# Fitting a minibinder to an Hpt domain

The starting design is a 90-residue minibinder that lays its second and fourth helices against an Hpt domain protein from Rhodobacterales. All structures and outcomes here are a model's predictions, plausible but untested by experiment.

Target: MNRTFPIESALIAALDAGDFVRRHGNSLSELLHMIAGDCGLDLYCEAERLLDGLSPDPVGVGRAVREMRDLLADADAPADRYAAALRWHGARLTDLASRLPA

Starting design: SELEKIAEEIVEEIKGLSKGEIQLILIEALVDVLEEFGVKAVPEFIEAMVEAASEDEELQSFVKDELKDLEEDIEEIAESQGLDLEELNN

On binder helix 2, L24 nestles among target residues including L31, Y82 and A85, while I27 meets target A84, A85 and W88. Helix 4 surrounds that tryptophan and pairs acidic side chains with target R23 and R92. Each step alters the incumbent, the best design so far, and is judged against it.

## Step 1: S80I

Problem: Binder S80, on helix 4, rests against target W88. What does isoleucine do here?

Solution: S80I is expected to hurt and is dropped. Isoleucine additionally reaches target A91, but binder I27 and Q81 lose packing against target A84 and R87, respectively. The extra bulk may displace its neighbours.

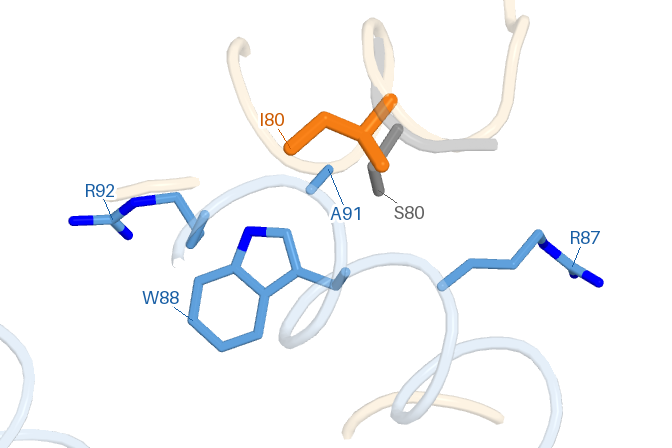
S80I with target R87, W88, A91 and R92; the old side chain is gray, the new orange and the target residues blue. In every panel, a dashed line is a polar contact in that particular model; the text counts only contacts that most of the models share.

## Step 2: S80A

Problem: How does alanine fare at the same position?

Solution: S80A is about level by the score, so serine stays. Alanine still meets target W88, suggesting that the hydroxyl contributes little.

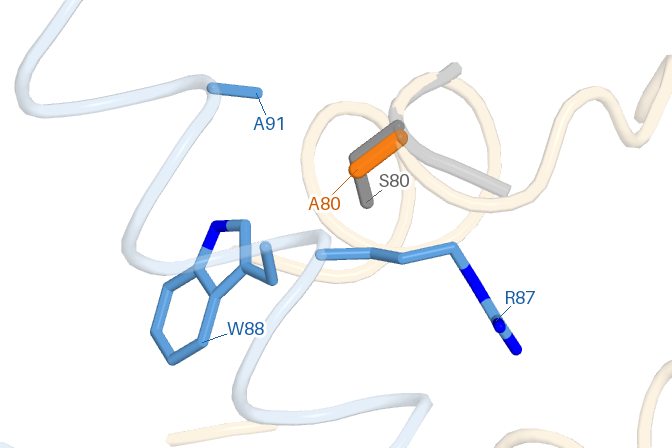
S80A with target R87, W88 and A91.

## Step 3: E76D and S80A

Problem: Binder E76, on helix 4, forms a salt bridge with target R92. What if it becomes aspartate alongside S80A?

Solution: E76D with S80A leaves predicted binding much the same, and neither is kept. The shorter acid loses the bridge and only grazes target W88, which alanine still contacts. The bridge appears dispensable in this setting.

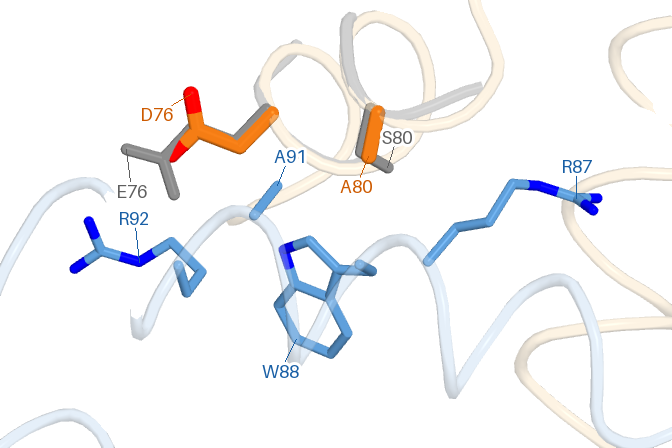
E76D and S80A with target R87, W88, A91 and R92.

## Step 4: E72P

Problem: Binder E72, on helix 4, pairs with target R23. What follows from proline?

Solution: E72P is expected to make little difference and is set aside. Proline gives up the salt bridge and usually strains helices, but binder D73 also pairs with that arginine and may compensate.

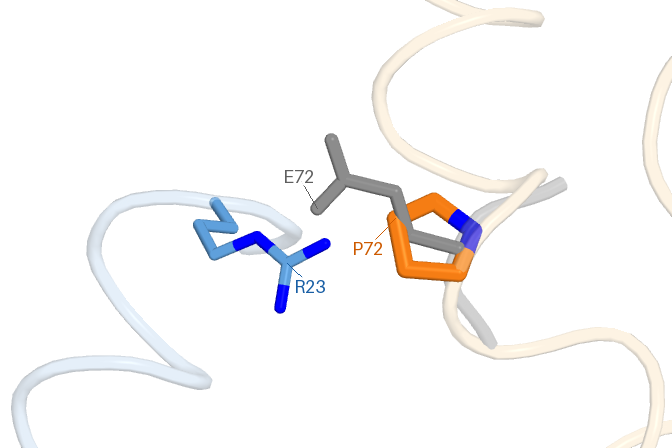
E72P beside target R23.

## Step 5: Q81Y

Problem: Binder Q81, on helix 4, hydrogen-bonds to target R87 and the backbone of target A84. How does tyrosine compare?

Solution: Q81Y is far inferior by the score and is discarded. The model cannot place the binder reliably, so the new contacts are unknown. Possibly the rigid ring cannot fit where the amide bonds.

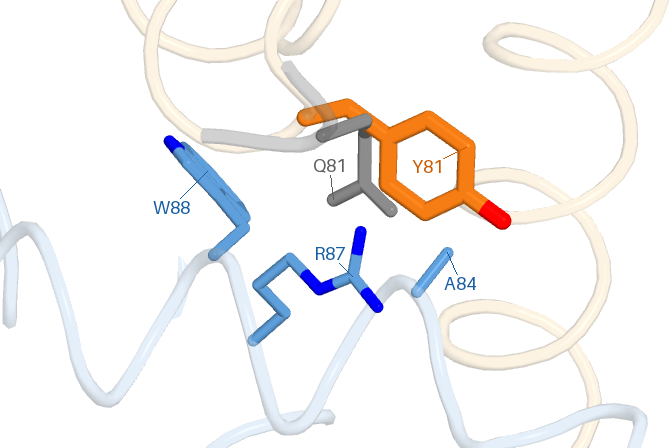
Q81Y with target A84, R87 and W88.

## Step 6: E66H

Problem: Binder E66, on helix 4, just brushes target R23. What does histidine change?

Solution: The E66H design is predicted to bind more tightly and becomes the incumbent. The substitution removes a negative charge, but histidine finds no consistent partner on the target, so the contacts leave the gain unexplained.

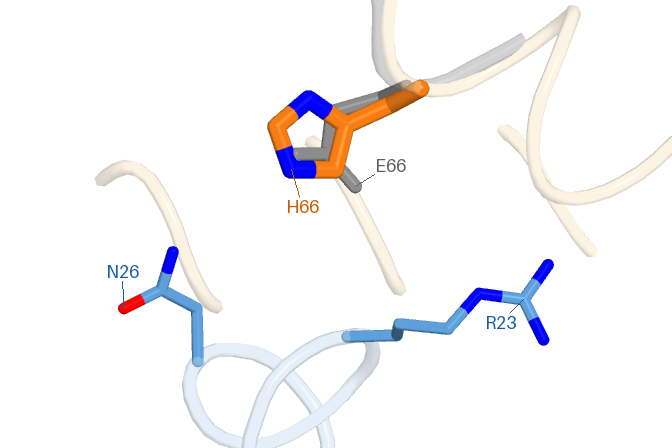
E66H with target R23 and N26.

## Step 7: E21K

Problem: Binder E21, on helix 2, lies against target E30. What happens when its charge is reversed?

Solution: E21K is expected to help and is carried forward. Lysine keeps the contact and probably relieves repulsion between the two acids, though no salt bridge appears. Binder K19 also gains contact with target N26, while binder L24 leaves target M34.

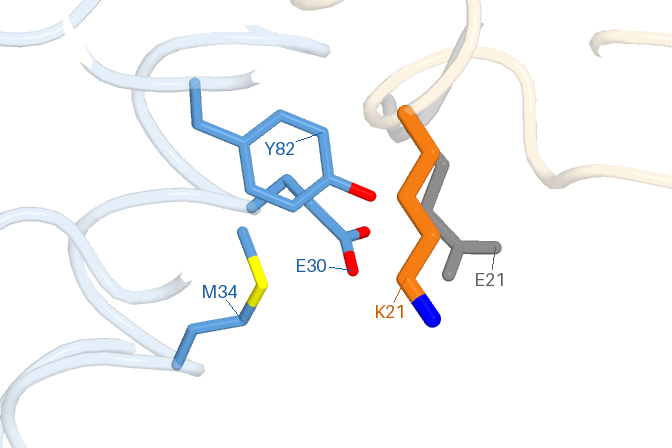
E21K with target E30, M34 and Y82.

## Step 8: L24Y

Problem: Binder L24 sits among target S27, E30, L31, Y82 and A85. What does tyrosine do there?

Solution: With L24Y, the design is predicted to bind far more weakly, so leucine stays. Tyrosine trades target S27, L31 and A85 for M34 and R81, suggesting that its ring is too large for the leucine's pocket.

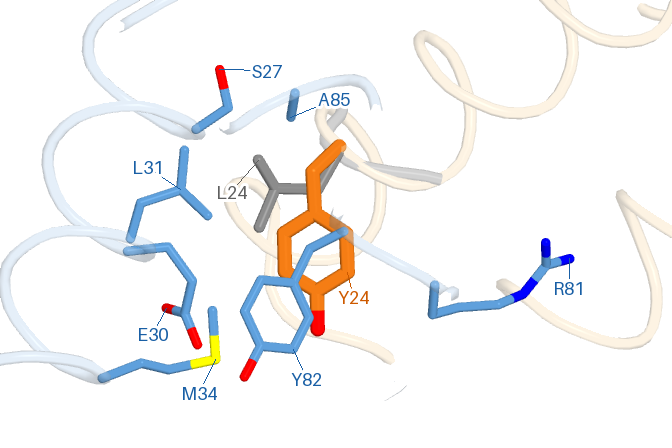
L24Y with target S27, E30, L31, M34, R81, Y82 and A85.

## Step 9: I77V

Problem: Binder I77, on helix 4, leans on target W88. What if it shrinks to valine?

Solution: I77V roughly ties by the score and is not adopted. Valine keeps the hydrophobic contact, so the extra carbon seems unnecessary.

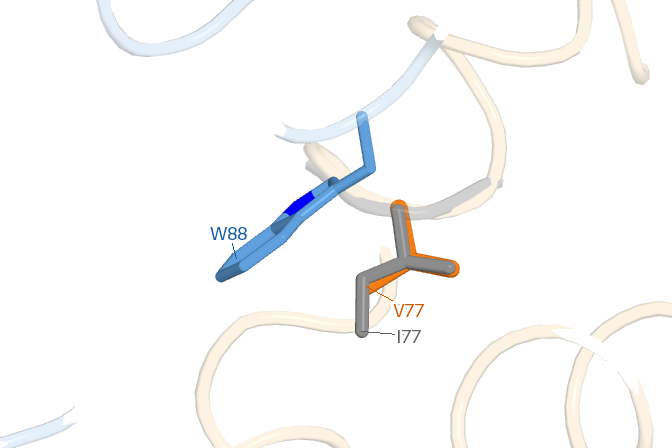
I77V beside target W88.

## Step 10: L24M

Problem: How does methionine fare in place of binder L24?

Solution: L24M is predicted to bind about as well, and the incumbent stands. Methionine touches the same target residues as leucine, presumably because its flexible chain follows a pocket that tyrosine cannot.

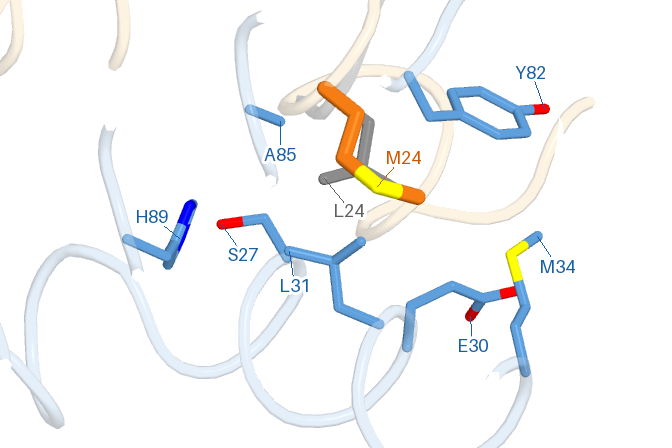
L24M with target residues including S27, L31, Y82 and A85.

## Step 11: A29L

Problem: Binder A29, on helix 2, has no regular partner on the target. What does leucine bring?

Solution: A29L is inferior by the score and is dropped. Leucine finds no partner either, and binder K19 loses contact with target N26. Bulk might disturb the binder's own packing, but the contacts do not establish a cause.

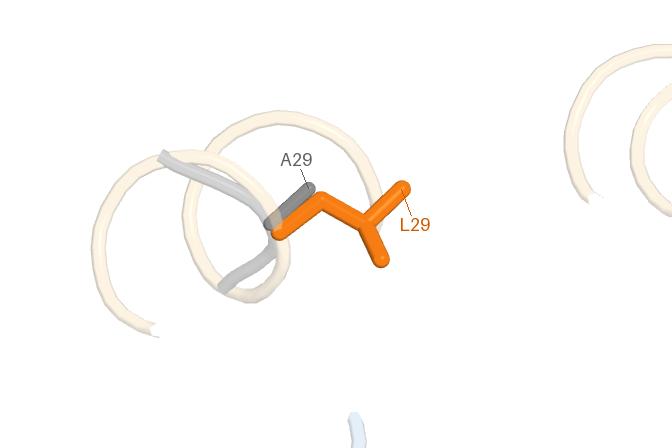
A29L, with no target residue near enough to draw.

## Step 12: I27V and Q81N

Problem: Binder I27 and Q81 both touch target A84. What if each is shortened by one carbon?

Solution: I27V with Q81N is predicted to bind more tightly, and both join the incumbent. Valine retains target A84, A85 and W88, while asparagine preserves the hydrogen bonds to target A84 and R87. Binder K21, L70 and D73 gain contacts with target Y82, H24 and R92, respectively. Shorter side chains may let the helices settle better, but neither substitution can be credited alone.

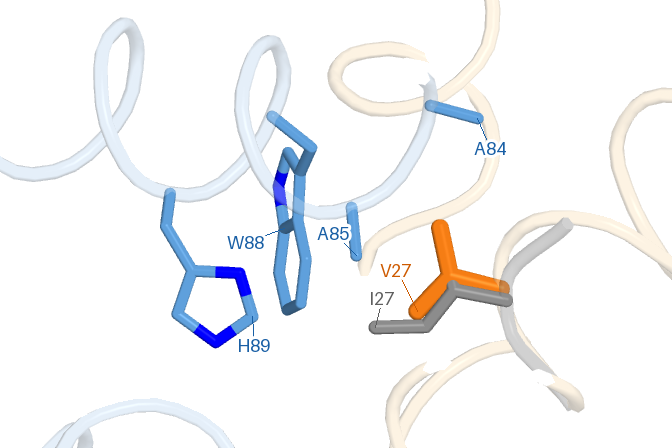
I27V with target A84, A85, W88 and H89.

## Step 13: V27M and E76G

Problem: Binder V27 and E76 now both contact target W88. What do methionine and glycine do in their places?

Solution: V27M with E76G is expected to hurt greatly and is rejected. Methionine keeps valine's partners, but glycine loses the hydrogen bond to target W88 and the salt bridge to target R92. Those losses, a floppier helix or crowding by methionine could each contribute.

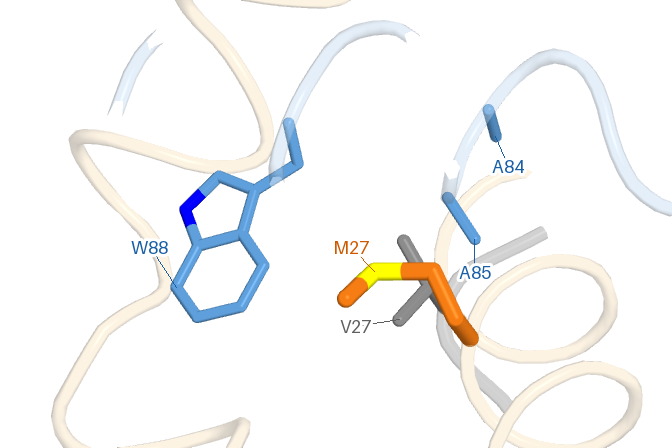
V27M with target A84, A85 and W88.

## Step 14: G20H

Problem: Binder G20, on helix 2, skims target N26, S27 and E30. What happens with histidine?

Solution: G20H is predicted to bind much more weakly, so glycine remains. Histidine contacts target N26 and E30, while binder K19 and S18 lose their respective holds on them. Despite new salt bridges elsewhere, the ring probably crowds a close approach.

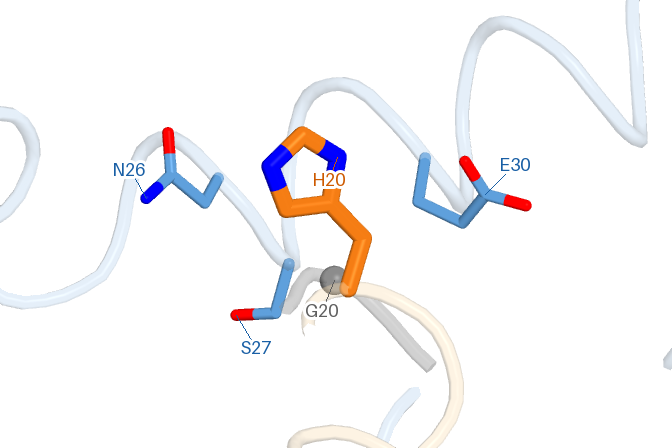
G20H with target N26, S27 and E30.

## Step 15: Q23V and L70V

Problem: What if valine replaces both binder Q23, on helix 2, and binder L70, on helix 4?

Solution: Q23V with L70V is inferior by the score and is not kept. Binder V23 touches target S27 but cannot make glutamine's hydrogen bond to its backbone. Binder V70 loses target W88 and scarcely reaches target H24. Either loss could matter.

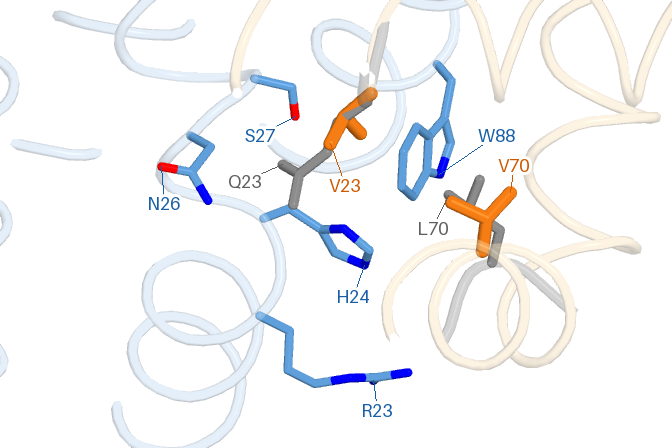
Q23V and L70V with target R23, H24, N26, S27 and W88.

## Step 16: E28S

Problem: Binder E28, on helix 2, lies along target R81 and A84. How does serine compare?

Solution: E28S brings no clear change in predicted binding, and glutamate stays. Serine loses target A84 but hydrogen-bonds to target R81, perhaps an even exchange.

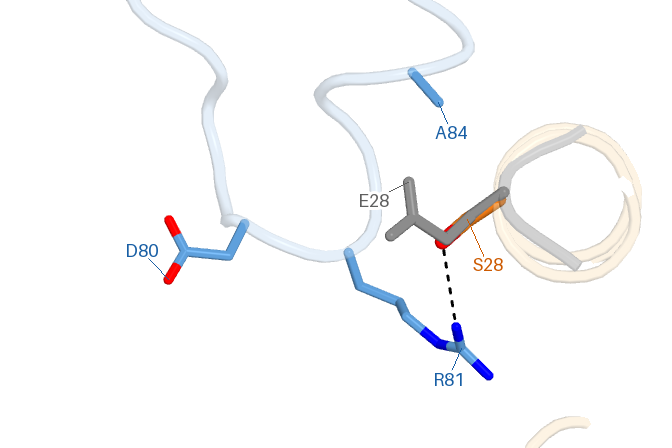
E28S with target D80, R81 and A84.

## Step 17: H66F

Problem: Binder H66 by now rests against target H24. What does phenylalanine do there?

Solution: H66F is expected to hurt, so histidine is retained. The new ring still meets target H24, but binder L70 loses that contact and binder K21 loses target Y82. A larger, nonpolar ring may shift the fit.

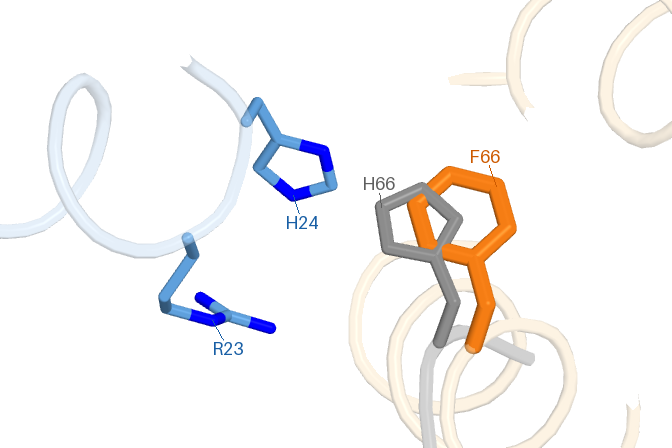
H66F with target R23 and H24.

## The design with E21K, I27V, E66H and Q81N

The best design carries these four substitutions. It is predicted to bind far more tightly than the start, with a confidently modelled interface.

Final design: SELEKIAEEIVEEIKGLSKGKIQLILVEALVDVLEEFGVKAVPEFIEAMVEAASEDEELQSFVKDHLKDLEEDIEEIAESNGLDLEELNN

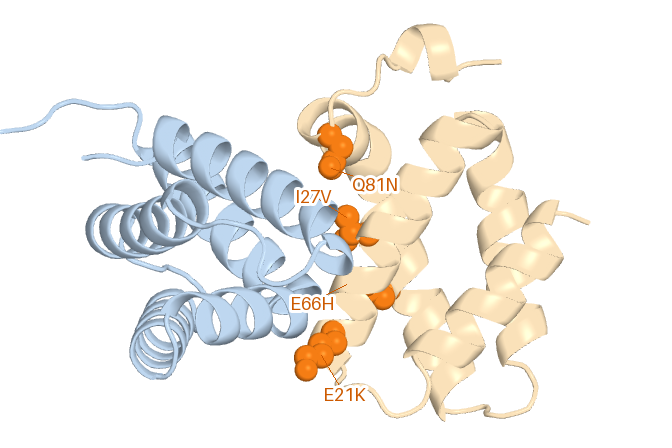
The final complex, with the target pale blue, the binder pale orange and side chains that differ from the start as orange spheres.

On binder helix 2, the predictions favor leucine or methionine at 24, against target L31, Y82 and A85, along with glycine at 20 and lysine over glutamate at 21, beside target E30. They favor valine at 27 together with asparagine at 81, whose amide bonds to target A84 and R87.

On helix 4, they favor hydrophobic side chains at 70 and 77 and a small one at 80 around target W88, with histidine at 66. Binder acids face target R23, R81 and R92, although some individual salt bridges appear expendable.

The predictions argue against rings at binder positions 20, 24 and 81, added bulk at 29 and 80, phenylalanine at 66, and the pairs V27M with E76G and Q23V with L70V.